Side-chain substitutions in a nanobody designed against a bacterial RidA family protein

The target is a bacterial protein of the RidA family, and the sequence used may represent a single domain of it. The site is largely helical, with some adjoining loop residues, and it mixes charged side chains with hydrophobic ones.

Target sequence: MSQAVRIGRQVYLSGQVALDERGEKVGPGDAEAQVRQIFRNIERLLEQAGAGLEDVALLTCYLTDAAHFPAYSAVKKEIFPGEAPAGTTVIVAGLLDPHFLLEVEVVASLD

Starting nanobody (VHH, 120 residues): QVQLQESGGGLVQAGGSLRLSCAASGSTSSIKESGWYRQAPGKQRELLASIDIFYYATYADSVKDRFTISRDNAKNTVYLQINSLKPEDTAVYYCNSITKRARQPPEDYWGQGTQVTVSS

A model of the two together, with the target as the first chain:
Amino acid sequence: MSQAVRIGRQVYLSGQVALDERGEKVGPGDAEAQVRQIFRNIERLLEQAGAGLEDVALLTCYLTDAAHFPAYSAVKKEIFPGEAPAGTTVIVAGLLDPHFLLEVEVVASLD
Amino acid sequence: QVQLQESGGGLVQAGGSLRLSCAASGSTSSIKESGWYRQAPGKQRELLASIDIFYYATYADSVKDRFTISRDNAKNTVYLQINSLKPEDTAVYYCNSITKRARQPPEDYWGQGTQVTVSS
């Protein structure tokens, strides 16, 4: 499964979870640590596709519990000072691995 | 575009501690990584620690048990806590930040340095 797909000037990322670059799980029970790892993964994938965080158009966040939203919101504000990308945040019944407290998918535009 | 100002240096006795600060101003939203270096007289500048905007930190082996880098993105400030200081730690300490924008080359910015002097 591709982690990033570029079609023309648009970049689509597969949903990112708190796995580090070695595939190890990060931040058990720690929503803030998981959000920071997720955005680190996003930035790395965008760079590989010739994009950056400034090119993000849409963030879709899937939370396992509303209690994790404050951590997501705070870190997102740090990463996107000023004008944030478009966004959707929803509570889901669960993610495929219960370790992960949230998952974030990204669409970026190079325009 | 980015200006860096170090502070927190000074004279301290061996075994003491200092906290160095590096405040960034200007076009700070493009900063992706920051680090602390030091240079003693007659020696090459050496990297001590670095930290990215996601708070992931790395350390030189020589300092990993005594030094801690941290950052506060809201204040655009990076810190270096330097503990158990030895006379060998006497040096000018420099802050560095690396900016990166998509489709542009990265740029390095340096502060003017802050002197740390450790007396025996």

All structures and rankings here are computational predictions, and none has been checked by experiment. Residues are numbered sequentially along each chain, not by an antibody scheme.

Initially, the binder's CDR2 meets target residues Arg36, Phe39, Arg40, Glu43, Leu53 and Ile79, while CDR3 reaches Glu47, Gly50, Ala51, Glu54 and Asp55. Framework Asn73 hydrogen-bonds to target Glu78. Every substitution is made in the binder, and each candidate is compared with the current lead, at first the starting design.

1. Asp52→Glu/Phe54→Leu alters an aspartate that forms a salt bridge with target Arg40 and a ring that rests against target Phe39, Arg40, Glu43, Leu53 and Ile79. The candidate ranks worse and is dropped. It cannot be placed reliably on the target, and this comparison alone does not separate the two substitutions.

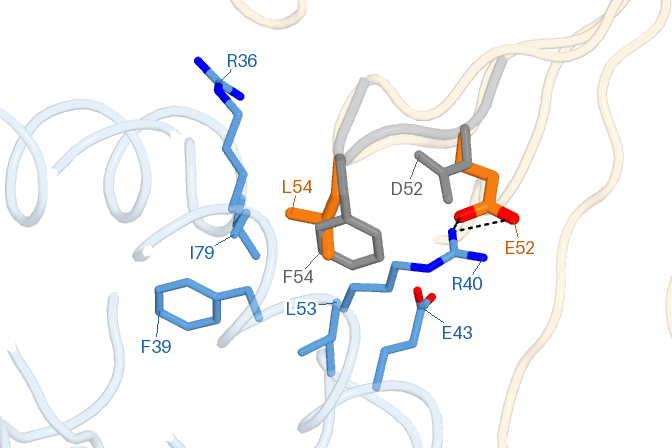
Asp52→Glu/Phe54→Leu near target Phe39, Arg40 and Ile79, with old side chains in gray, new ones in orange and target residues in blue. Here and below, any dashes link polar atoms that lie close in one sampled model; only those that persist from model to model count as bonds in the text.

2. Phe54→Trp enlarges the ring lying among target Phe39, Leu53 and Ile79. The modelled interaction gets weaker. The new contacts are uncertain, but the fused rings of tryptophan may be too broad for this space.

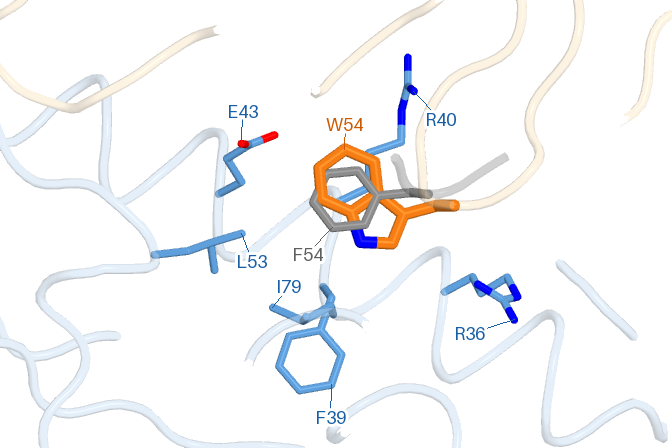
Phe54→Trp with target Phe39, Arg40, Glu43, Leu53 and Ile79.

3. Asp52→Thr puts a neutral, branched residue in place of the salt-bridge partner of target Arg40. This candidate ranks worse. No dependable binding geometry emerges, and loss of the charge pair is the likely cost.

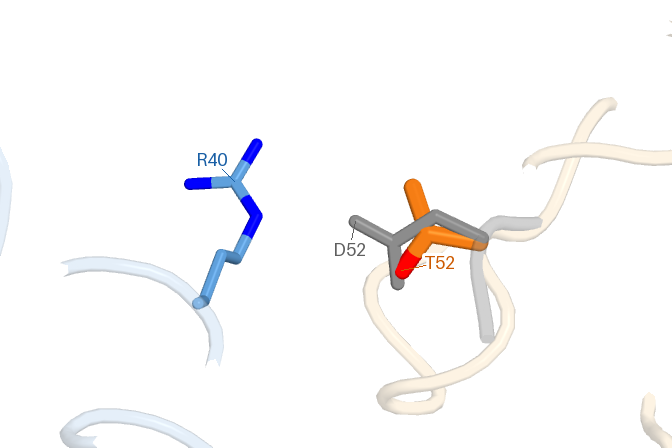
Asp52→Thr overlaid on the earlier design's pose, beside target Arg40.

4. Phe54→Leu, now alone, exchanges the ring contacting target Phe39 and its neighbours for a smaller aliphatic group. The result is a weaker modelled interaction. Although the binder's placement is unresolved, this suggests that hydrophobicity is insufficient here without a flat ring.

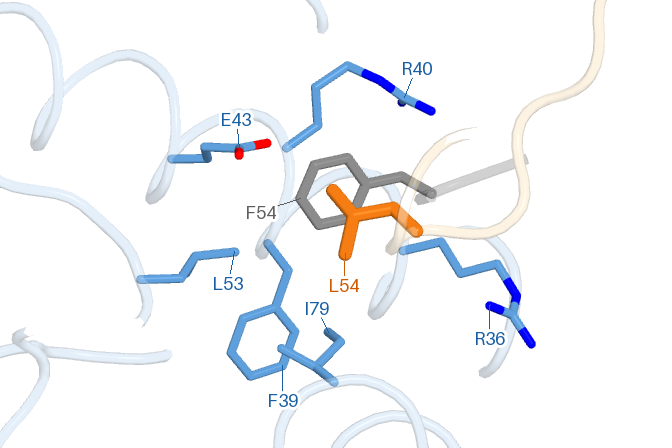
Phe54→Leu with target Phe39, Arg40, Glu43, Leu53 and Ile79.

5. Tyr55→Ser shortens a side chain that lies against target Arg36. The candidate ranks worse than the current lead. The model settles on no clear complex, and serine is probably too short to preserve the contact.

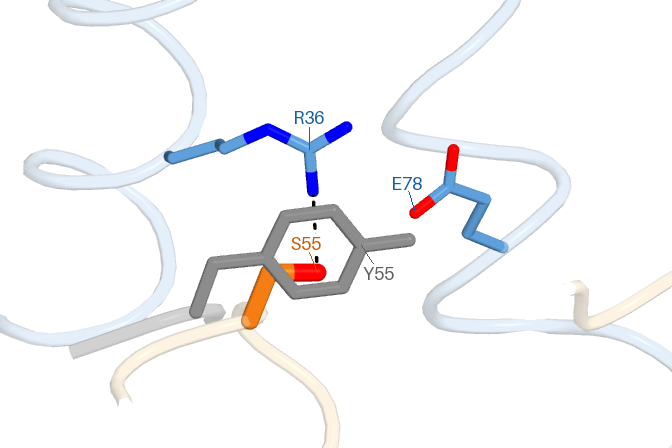
Tyr55→Ser near target Arg36 and Glu78.

6. Tyr56→Arg introduces a positive charge where the tyrosine leans on target Arg40. The modelled interaction weakens. Repulsion between the two arginines is plausible, although the structure is too uncertain to show it.

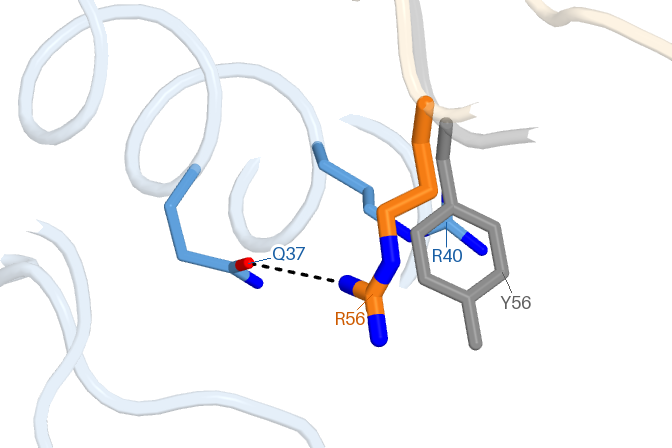
Tyr56→Arg near target Gln37 and Arg40.

7. Phe54→Glu places an acid where the ring touches both hydrophobic target residues and the charged Arg40 and Glu43. It ranks worse, leaving the starting design as the current lead. Its contacts cannot be trusted, but a carboxylate would presumably be costly to bury beside target Phe39, Leu53 and Ile79.

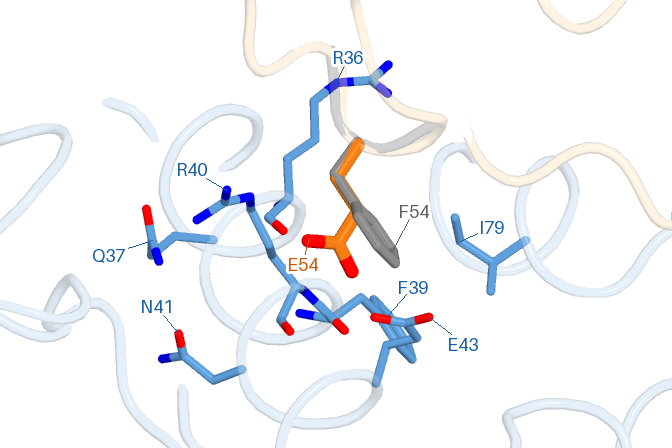
Phe54→Glu overlaid on the earlier design's pose, among target Phe39, Arg40, Glu43 and Ile79.

8. Tyr56→Phe removes only the hydroxyl from the ring resting on target Arg40. The candidate ranks better and becomes the current lead. Phe56 keeps that contact and adds target Arg36 and Gln37, perhaps because the less polar ring settles more easily against the aliphatic parts of these side chains.

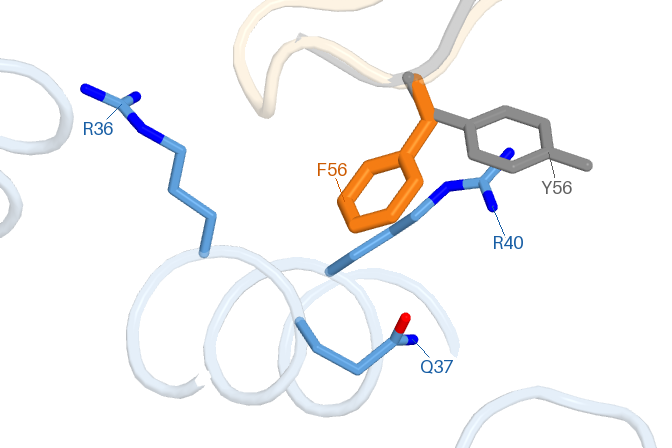
Tyr56→Phe with target Arg36, Gln37 and Arg40.

9. Lys100→Thr changes a CDR3 lysine that pairs with target Glu47 in the starting design but only grazes it in the current lead. The modelled interaction gets weaker, and no reliable arrangement is found. So marginal a contact explains little, though longer-range attraction to the acid may matter.

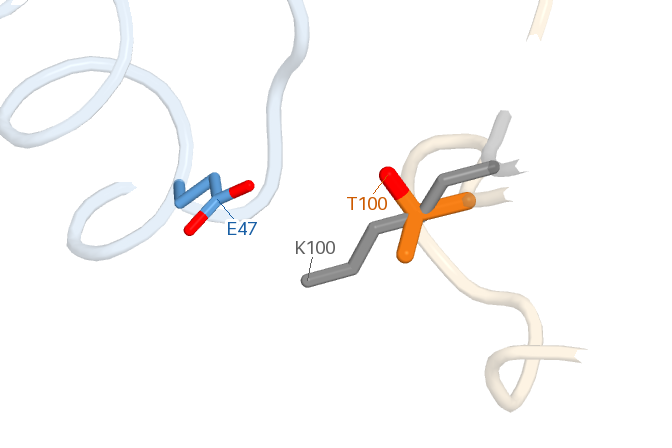
Lys100→Thr beside target Glu47.

10. Phe56→Ser removes the ring spanning target Arg36, Gln37 and Arg40. This candidate ranks far worse. Its position on the target is undetermined, and a small polar residue probably cannot cover the same stretch of helix.

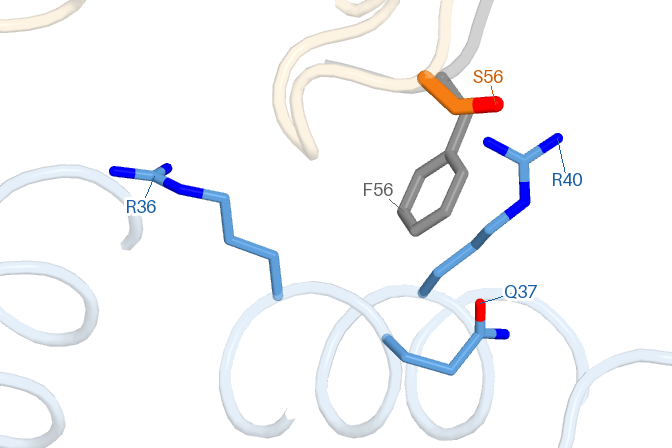
Phe56→Ser with target Arg36, Gln37 and Arg40.

11. Tyr55→Arg replaces the ring against target Arg36 with a long, positively charged side chain. The modelled interaction gets stronger, and Arg55 joins Phe56 in the current lead. The arginine still lies along target Arg36 and also forms a salt bridge with target Glu78, which appears to outweigh the closeness of two like charges.

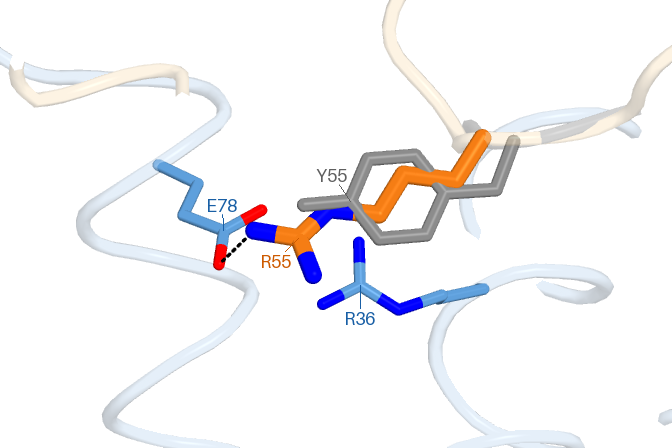
Tyr55→Arg with target Arg36 and Glu78.

12. Phe54→Tyr adds a hydroxyl to the ring that touches target Phe39, Arg40, Glu43, Leu53 and Ile79. The ranking is essentially unchanged, so Phe54 stays. Tyrosine hydrogen-bonds to target Glu43 but loses target Leu53, while binder Ile53 comes to rest on target Ile79. These gains and losses may roughly cancel.

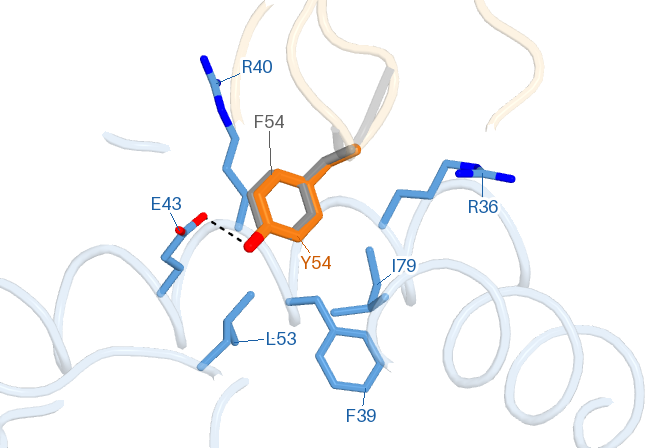
Phe54→Tyr with target Phe39, Arg40, Glu43, Leu53 and Ile79.

13. Ile53→Met/Thr58→Glu changes an isoleucine that only brushes target Leu53 and Ile79, and a threonine with no persistent target contact. The pair ranks better, and both substitutions are carried forward. Met53 sits against those two hydrophobic residues, whereas Glu58 finds no lasting partner. The longer reach of methionine is a plausible explanation, but neither substitution is tested alone, so the gain belongs to the pair.

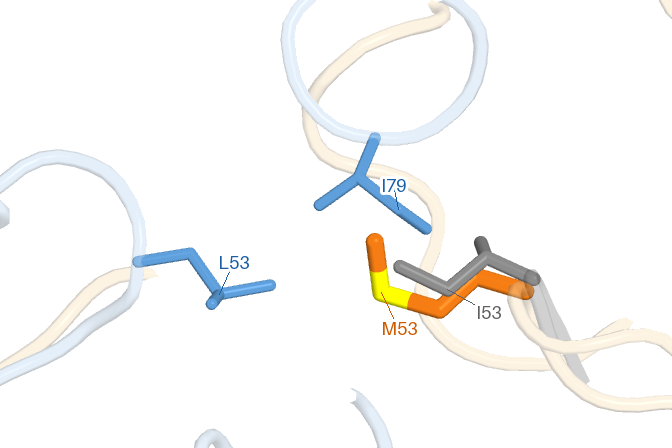
Ile53→Met with target Leu53 and Ile79.

14. Pro106→Glu alters a CDR3 residue that does not consistently touch the target. The candidate ranks about level with the current lead and is not kept. Glutamate likewise makes no stable contact, which probably explains the indifference.

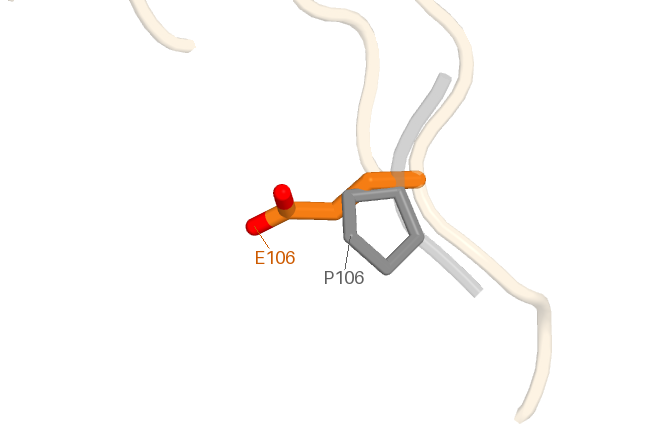
Pro106→Glu, with no target residue near enough to be drawn.

15. Asp52→Leu swaps the acid paired with target Arg40 for a nonpolar residue of similar shape. The modelled interaction becomes far weaker. No credible complex is obtained, and since leucine cannot form the salt bridge, the result again points to a need for the charge.

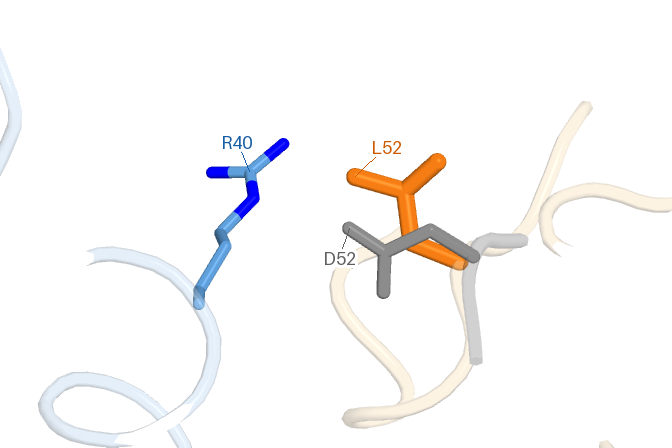
Asp52→Leu overlaid on the earlier design's pose, beside target Arg40.

16. Ser30→Phe places a large ring in CDR1, where serine has no regular contact with the target. The candidate ranks better and takes over as the current lead. Phe30 lies against target Glu54, and binder Lys100 regains its salt bridge with target Glu47. The added surface and the restored charge pair may both contribute.

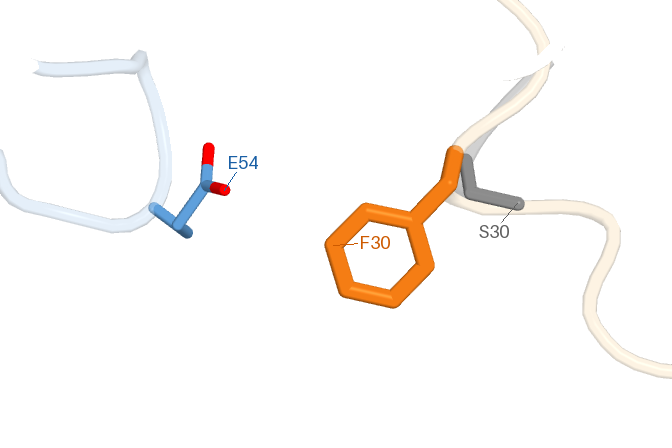
Ser30→Phe beside target Glu54.

The best design overall carries Ser30→Phe/Ile53→Met/Tyr55→Arg/Tyr56→Phe/Thr58→Glu. It ranks far better than the starting design, and its interface is predicted with confidence.

Final sequence: QVQLQESGGGLVQAGGSLRLSCAASGSTSFIKESGWYRQAPGKQRELLASIDMFRFAEYADSVKDRFTISRDNAKNTVYLQINSLKPEDTAVYYCNSITKRARQPPEDYWGQGTQVTVSS

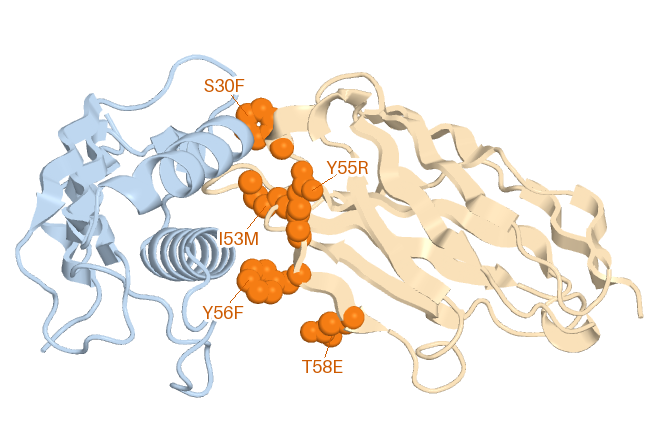
The final complex, with the target in pale blue, the binder in pale orange and the side chains that differ from the start as orange spheres.

The predictions favor an interface centred on the binder's CDR2. Position 52 prefers aspartate opposite target Arg40. Position 54 suits a single aromatic ring, phenylalanine or tyrosine, against the hydrophobic patch around target Phe39 and Ile79. Position 55 does best with an arginine that reaches target Glu78, and position 56 with a phenylalanine across target Arg36, Gln37 and Arg40. Methionine at 53 covers target Leu53 and Ile79, although its benefit is seen only together with binder Glu58.

Around this core, the predictions favor phenylalanine at 30 against target Glu54 and lysine at 100 opposite target Glu47. Several untested binder residues also hold contacts in both the starting and final models: Asn73 with target Glu78, Ala102 with target Ala51 and Glu54, and Arg103 with target Gly50 and Asp55. The choices they disfavor are neutral threonine or leucine at 52, tryptophan, leucine or glutamate at 54, serine at 55 or 56, arginine at 56, and threonine at 100.